Mutating a minibinder against a bacterial STAS domain-containing protein

The target is a STAS domain-containing protein from bacteria: MVSITCEEHDGVIVMSVDGEFFLDSIDYAEEMWKKQVAKRPKVIGINCKNIKFVDSSAIGILVKFLHSAMRAHIEMIIYDLSGTILNVFKTAKLGNFFNIMNGKQFEKIYLQQGRRGPHKK

The starting minibinder is: NNLTEAEKEYLRQFIAARRELVEKLEKEIEARKKSKAGGVKTLEDIVDDIKEFIEDLEEAIKNS

Structure prediction before any mutation:
């Protein structure tokens, strides 16, 4: 089972997921996702630093979130996947289809004070 | 609809990977039905959404 905490940072929401991401967590994860989408953020980052394990249902719900984000014009980022879990994504040939980065990159691009994104507009 | 040929090829690879995921989830659904384990409806809803996603992407490629 996972615990999920959400933080808002000026149009960016961070969903931090902690624990074992299995089928028994899917309905809870989807409920939390829908609450964040309703806030109409520009970006949702999924912090995966503390995810210990995923199964096919967790990968499936993440694909459903990607579809939801595309329809809502939200940028979805997955960050800090462990090497073991990242290998699961690569074995399923999904690693290139999610926006996957480390937490330092995510913070620099989306959360850093004096963000470079706004002045590049 | 101004998809480049490179963007269309990227989307086709995305679609193929999603079809593989659907096959894996459908096997899990069958196993759970056979053992009468719970969670079948949740998995079926995920599969249905992935199939809809594939259809949306295929339509985008076709209309470009």
């Amino acid at each position: 089972m996972v615990s999920i905490t959400c933080e808002e940072h000026d149009g960016v929401i961070v969903m931090s997921v902690d624990g074992e991401f299995f089928l028994d967590s899917i309905d809870y994860a989807e409920e939390m996702w829908k609450k964040q989408v309703a806030k109409r953020p520009k970006v949702i980052g999924i912090n995966c630093k503390n995810i210990k394990f995923v199964d096919s249902s967790a990968i499936g719900i993440l694909v459903k979130f990607l579809h939801s984000a595309m329809r809502a014009h939200i940028e979805m980022i997955i960050y800090d996947l462990s090497g073991t879990i990242l290998n699961v994504f690569k074995t399923a040939k999904l690693g290139n289809f999610f926006n996957i980065m480390n937490g330092k990159q995510f913070e620099k691009i989306y959360l850093q004070q004096g963000r470079r994104g706004p002045h590049k507009k | 609809n101004n998809l480049t040929e490179a963007e269309k090829e990227y989307l086709r690879q995305f679609i193929a990977a999603r079809r593989e995921l659907v096959e894996k989830l459908e096997k899990e659904i069958e196993a759970r039905k056979k053992s009468k384990a719970g969670g079948v409806k949740t998995l079926e809803d995920i599969v249905d959404d992935i199939k809809e996603f594939i259809e949306d992407l295929e339509e985008a490629i076709k209309n470009s």

All structures and binding effects described here are computed, and none has been measured.

Design 1. In the L25Q variant, predicted recognition of the target is poorer than in the running best, which for now is the starting design. L25, on the binder's first helix, packs against the target's S56. With glutamine, no reliable binding pose emerges, so there are no new contacts to compare. Although serine is polar, this spot seems to favor a nonpolar partner, perhaps because an amide is costly to shield from water.

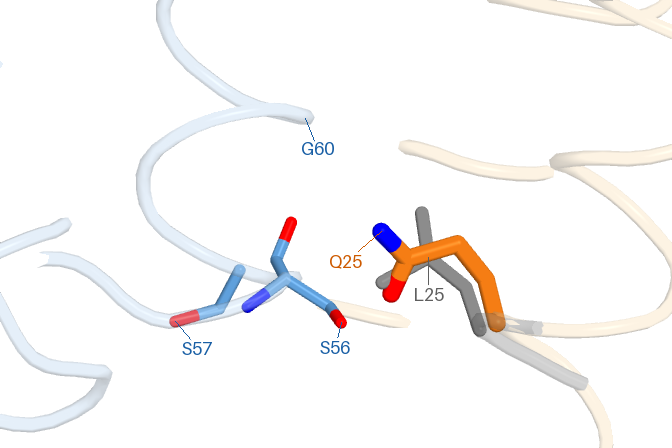
L25Q overlaid on the earlier pose, with the old side chain in gray, the new one in orange, and target residues S56, S57 and G60 in blue. Each close-up shows one of several predicted models, with close polar atoms joined by dashes; a bond that most other predictions lack is treated as absent in the text.

Design 2. Upon F53Y, the complex with the target is predicted to form less readily. F53, on the binder's second helix, lies against the target's V63, L66, H67 and M70, a largely hydrophobic stretch of helix. Tyrosine keeps the ring and adds only a hydroxyl, yet its complex cannot be modelled with confidence. The hydroxyl may lack either room or a hydrogen-bonding partner.

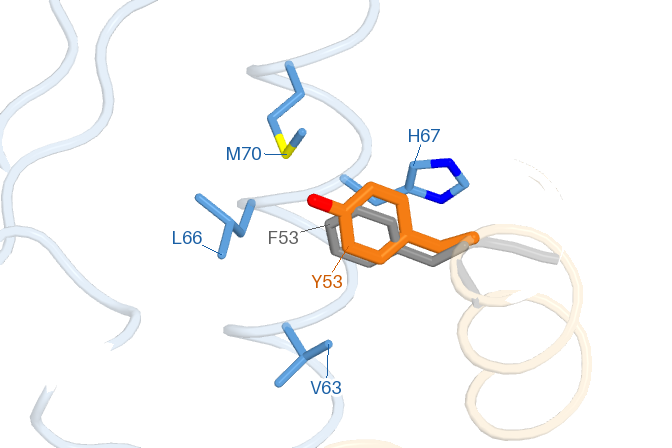
F53Y overlaid on the earlier pose, beside target residues V63, L66, H67 and M70.

Design 3. With L21G, binding to the target drops, per the model. L21 reaches from the first helix to the target's I59 and V63, and the glycine variant has no dependable pose. Glycine removes the side chain that made those hydrophobic contacts, and it also tends to destabilize helices. Either effect could account for the loss.

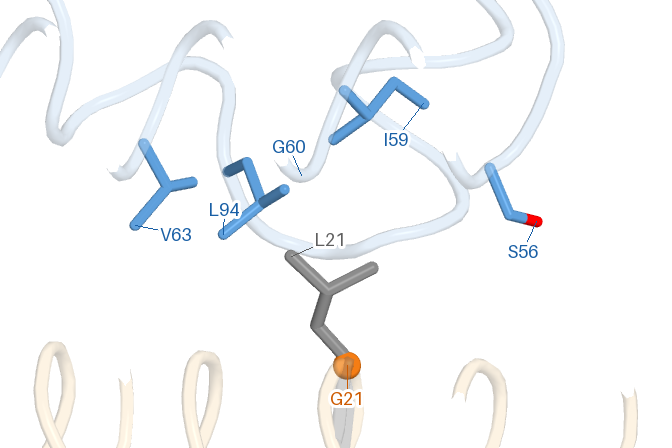
L21G overlaid on the earlier pose, near target residues S56, I59, G60, V63 and L94.

Design 4. The D49Q variant is predicted to recognize the target less well than the running best. D49, on the second helix, rests against the target's K64 and hydrogen-bonds to its H67. Glutamine can also form hydrogen bonds, but it is longer and neutral, and the variant's placement is uncertain. A short, negatively charged side chain probably suits this basic part of the target better.

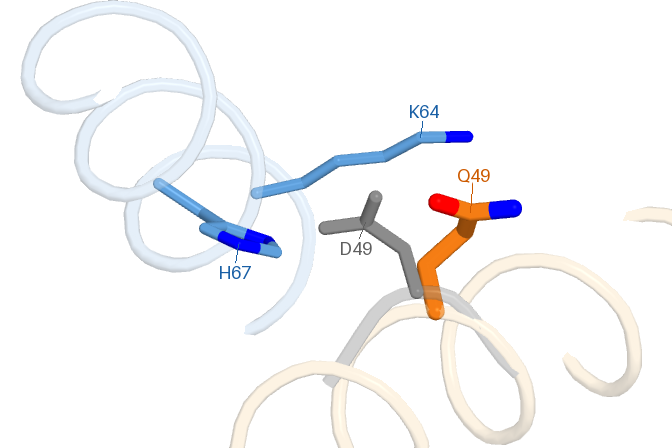
D49Q with target residues K64 and H67.

Design 5. Upon T42K, the modelled complex forms less readily. T42, early in the second helix, packs against the target's L23 and I26. Lysine could in principle pair with the target's nearby D27, but no trustworthy pose appears to support that. My reading is that a long, charged side chain fits poorly where compact threonine meets these hydrophobic residues.

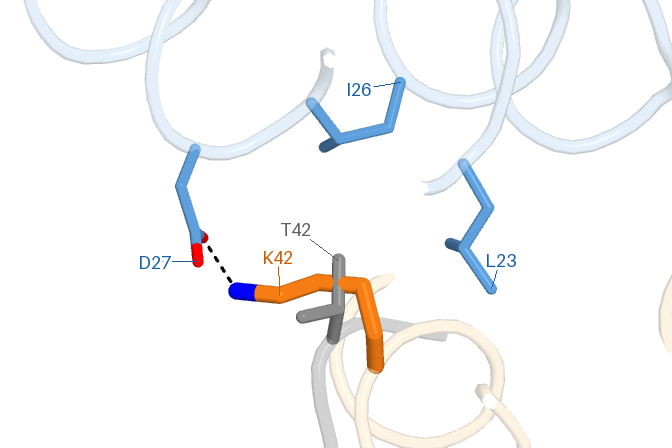
T42K with target residues L23, I26 and D27.

Design 6. With F53I, predicted binding to the target falls. Isoleucine keeps the position hydrophobic, but the model cannot place the variant with any certainty. A smaller, beta-branched side chain presumably cannot cover the target's V63, L66, H67 and M70 as the flat ring does. Together with F53Y, this suggests that both shape and polarity matter here.

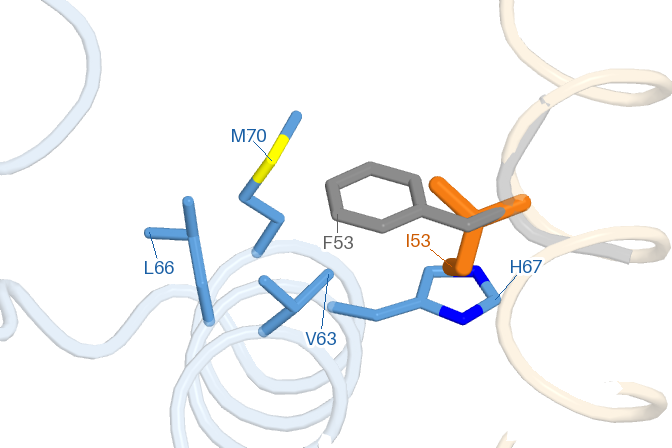
F53I overlaid on the earlier pose, beside target residues V63, L66, H67 and M70.

Design 7. In the R32I variant, computed recognition of the target is poorer than in the running best. R32, toward the end of the first helix, packs against the target's L23. Isoleucine looks like a natural partner for leucine, yet it gives no convincing pose. The contacts do not settle why, though arginine's longer reach or greater helix preference may matter.

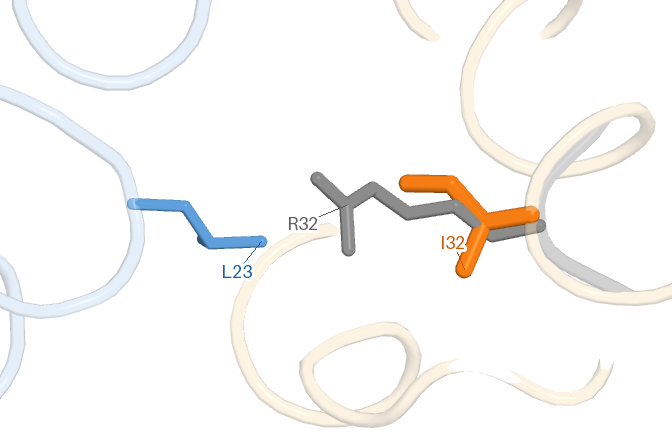
R32I overlaid on the earlier pose, next to target residue L23.

Design 8. Upon F14M, the complex is predicted to form far more readily. F14, on the first helix, packs against the target's L66 and F97, whereas methionine touches only F97. Farther along the interface, the binder's T42 gains a hydrogen bond to the target's D27. Since position 14 itself loses a contact, the benefit may come from a slimmer, flexible side chain letting the binder seat differently. F14M is carried forward as the running best.

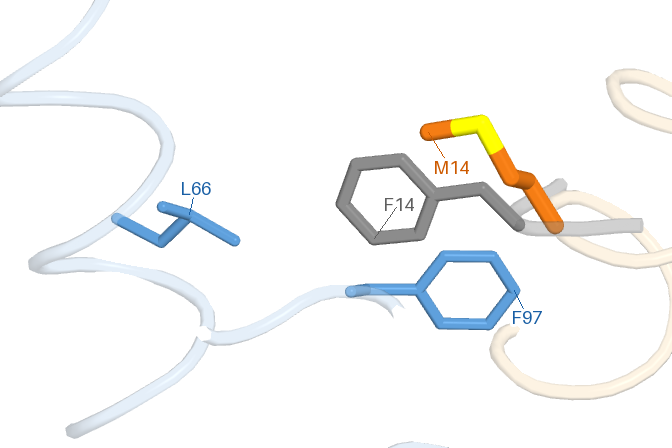
F14M with target residues L66 and F97.

Design 9. With G39L, binding to the target drops sharply, per the model. G39 sits in the loop between the binder's helices and only grazes the target's L23. Leucine offers more hydrophobic surface, but this variant yields no reliable pose. The slight original contact explains little; in this particular background, the loop may depend on glycine's backbone freedom.

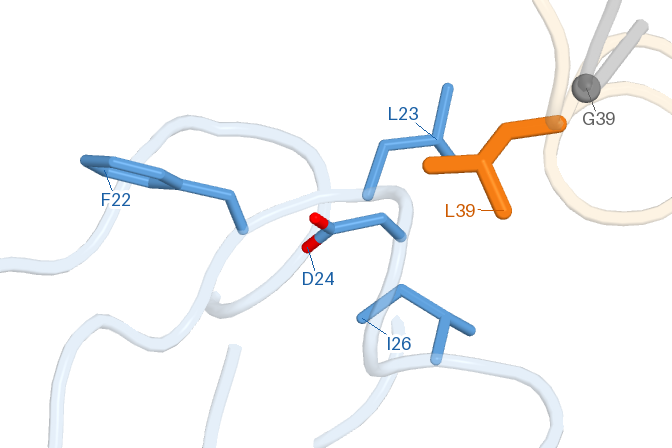
G39L overlaid on the earlier pose, near target residues F22, L23, D24 and I26.

Design 10. In the D49N variant, predicted recognition is far poorer than in the running best. In the F14M background, the binder's D49 forms a salt bridge with the target's R71, besides packing on K64 and hydrogen-bonding to H67. Asparagine is nearly the same size and shape but uncharged, and its pose is uncertain. This points to the negative charge as the important feature, more directly than D49Q does.

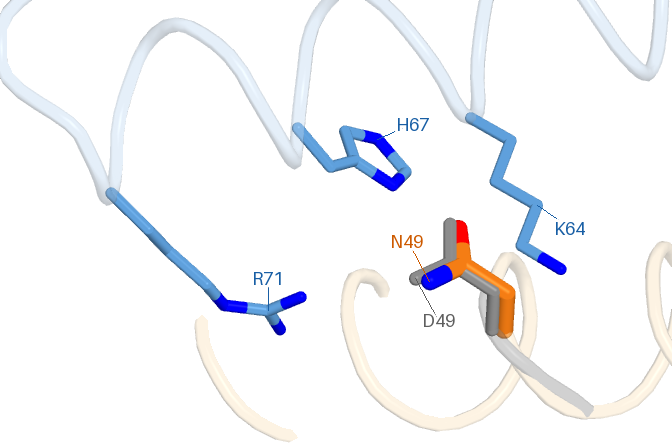
D49N with target residues K64, H67 and R71.

Design 11. Upon I50L, the modelled complex forms much less readily. I50, on the second helix, packs against the target's V63. Leucine has the same atoms and similar hydrophobicity but branches one carbon farther from the backbone, and the variant finds no well-defined pose. The fit here apparently depends on exact shape, so even a conservative swap can be costly.

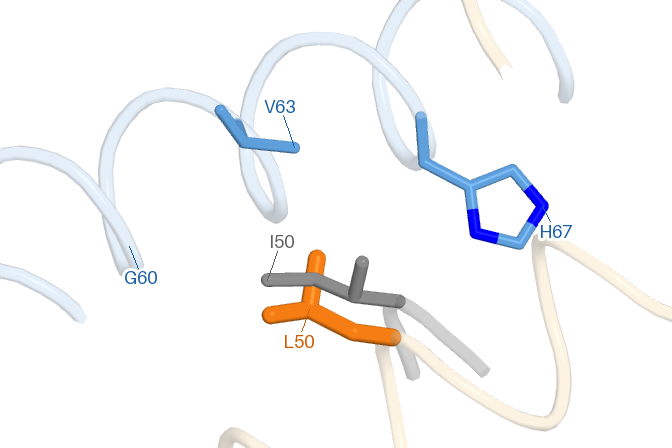
I50L with target residues G60, V63 and H67.

Design 12. With G39V, predicted binding falls steeply. Glycine's glancing contact with the target's L23 gives way to a complex that cannot be confidently modelled. Valine's beta branch restricts the backbone conformations a loop can adopt. As with leucine in design 9, the loop may struggle to accommodate a side chain in this background.

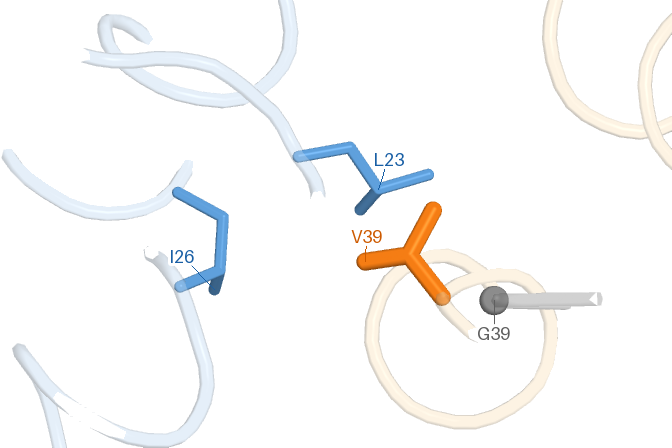
G39V overlaid on the earlier pose, near target residues L23 and I26.

Design 13. The M14I variant is predicted to recognize the target far less well than the running best. The binder's M14 lies against the target's F97, while isoleucine gives no dependable pose. Simply being smaller than phenylalanine is therefore not enough. Of the residues tried here, only methionine is unbranched, and its flexibility is a plausible reason for its advantage.

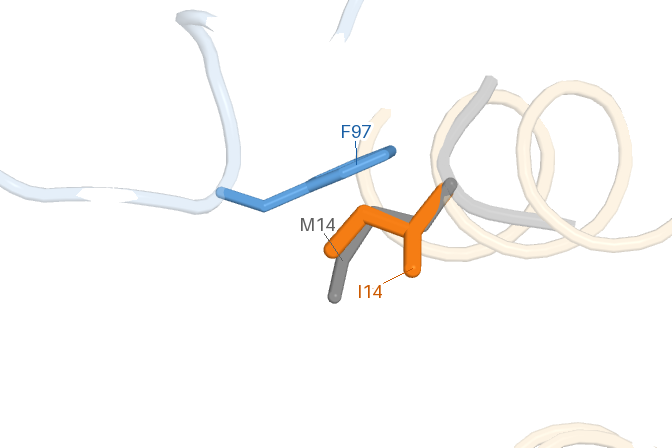
M14I next to target residue F97.

Design 14. Upon D49Y, the complex is expected to form far less readily. Tyrosine puts a bulky, neutral ring where the binder's aspartate engages the target's K64, H67 and R71, and no credible pose results. Crowding may contribute, but the feature shared with glutamine and asparagine is loss of the negative charge, which remains the simplest explanation.

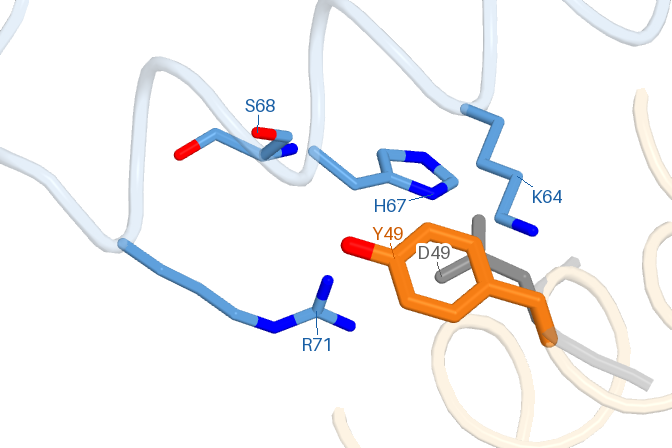
D49Y overlaid on the earlier pose, beside target residues K64, H67, S68 and R71.

Design 15. With I50T, binding to the target drops, per the model, though less severely than with I50L. Threonine gives up isoleucine's packing on the target's V63 and merely brushes H67. The binder's L21 also loses its contact with the target's I59. Keeping the beta branch may preserve some of the fit, but the smaller, polar side chain seems unable to maintain the hydrophobic packing.

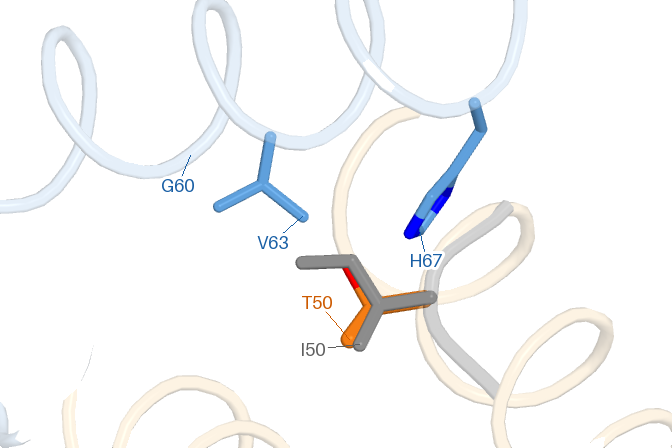
I50T with target residues G60, V63 and H67.

Design 16. In the L25K variant, computed recognition is far poorer than in the running best. Leucine's packing against the target's S56 has no clear replacement, since the lysine variant cannot be placed reliably. Both a neutral polar residue and a charged one have now lowered predicted binding here, which suggests that this position is sheltered enough to need a nonpolar side chain.

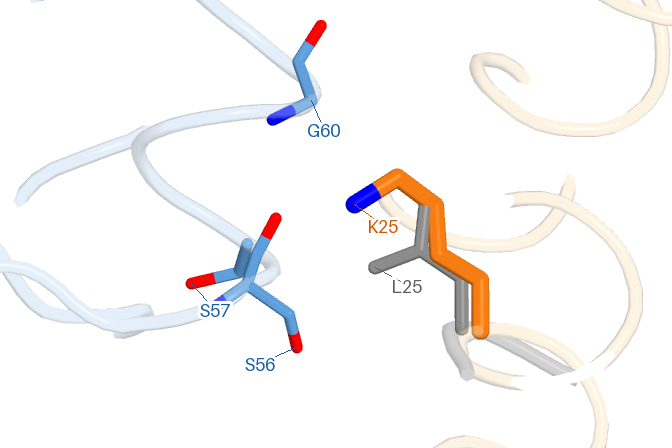
L25K overlaid on the earlier pose, near target residues S56, S57 and G60.

Design 17. Upon F53L, the complex is predicted to form much less readily. In the current running best, the binder's F53 packs against the target's H67 and M70, and with leucine the pose becomes uncertain. Leucine suits helices well, so poor helix preference is an unlikely cause. Taken with F53I and F53Y, the result suggests a need for a flat, wholly nonpolar ring.

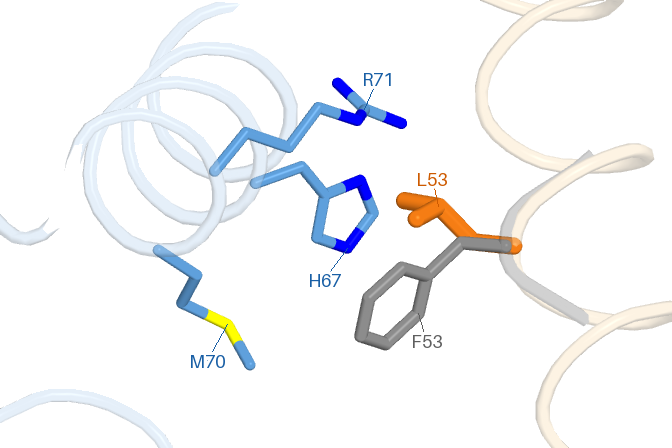
F53L overlaid on the earlier pose, beside target residues H67, M70 and R71.

Design 18. With R18L, predicted binding to the target rises sharply. In the running best, R18 on the first helix packs against and hydrogen-bonds to the target's H67, whereas leucine packs against V63. Elsewhere, the binder's Y10 gains a hydrogen bond to the backbone of the target's N96, and the binder's A17 picks up the target's L94. The salt bridge from the target's R71 to the binder's D49 is lost, while one to the binder's E52 forms. Leucine probably suits the hydrophobic surface around V63 better, and it also removes a positive charge from near a basic part of the target. R18L joins F14M in the running best.

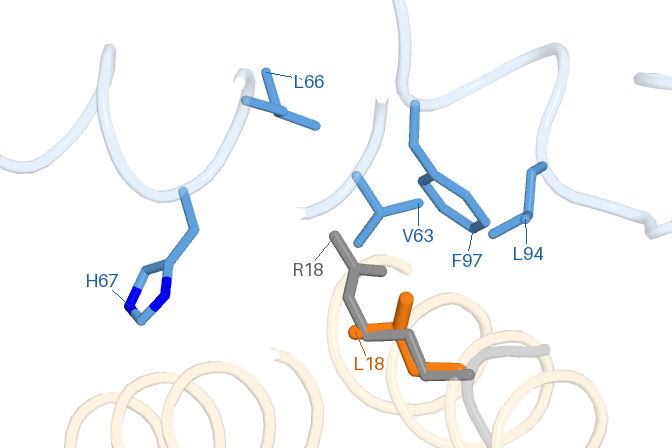
R18L with target residues V63, L66, H67, L94 and F97.

Design 19. In the G39L variant, now built on F14M+R18L, predicted recognition is about equal to that of the running best. Where glycine scarcely reaches the target's L23, leucine packs against L23 and D24. The binder's K24 gains a hydrogen bond to the target's S56, and the binder's E52 packs on the target's H67, but the binder's L43 loses the target's S57. These changes seem to balance, and the mutation is not kept. The same mutation is very costly in design 9, so R18L may make the interface more tolerant of changes in the loop.

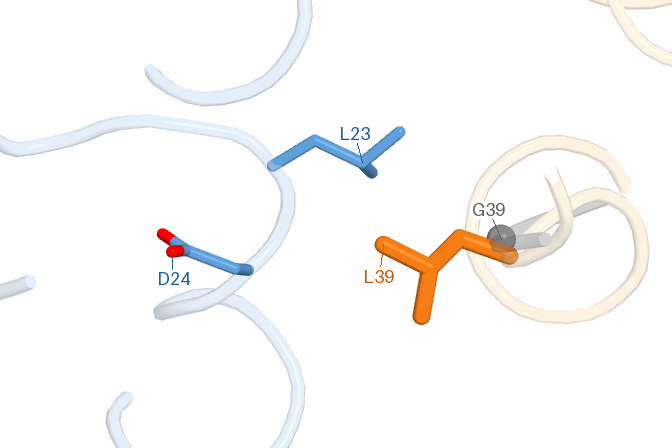
G39L with target residues L23 and D24.

The best design overall is F14M+R18L, which has a confidently modelled interface and is predicted to bind far better than the starting design: NNLTEAEKEYLRQMIAALRELVEKLEKEIEARKKSKAGGVKTLEDIVDDIKEFIEDLEEAIKNS

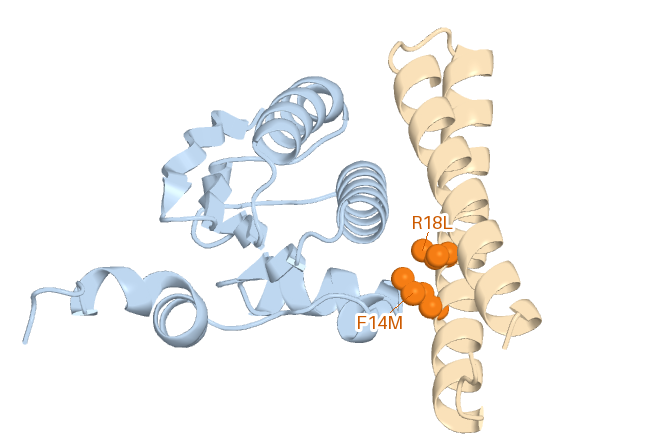
The whole final complex, with the target in pale blue, the binder in pale orange, and the mutated side chains M14 and L18 as orange spheres.

So what does this target want from a binder? The predictions favor closely fitted hydrophobic side chains along the target helix that carries I59, V63, L66 and M70. On the binder, that means leucine at 18 and isoleucine at 50 against V63, leucine at 21 against I59, and phenylalanine at 53 across V63, L66, H67 and M70. They also favor flexible methionine at binder position 14 against the target's F97, and nonpolar leucine at 25 against the target's S56.

Beside this hydrophobic core, the predictions favor acidic residues facing the target's K64, H67 and R71. The binder's D49 outperforms every neutral replacement tried, and its E52 and D56 pair with R71 in the final model. Near the target's L23, compact T42 is preferred to lysine and R32 to isoleucine. The binder's Y10, A17, E20, K24, L43 and I46 also make contacts, but like E52 and D56 they are never mutated, so their importance is untested.

The predictions argue against neutralizing binder position 49, keeping arginine at 18, stripping the side chain from 21, and putting polar residues at 25 or 50. They also warn against assuming that similar residues are interchangeable at 14, 50 or 53. A hydrophobic side chain at loop position 39 is at best neutral, and its effect depends on the rest of the binder.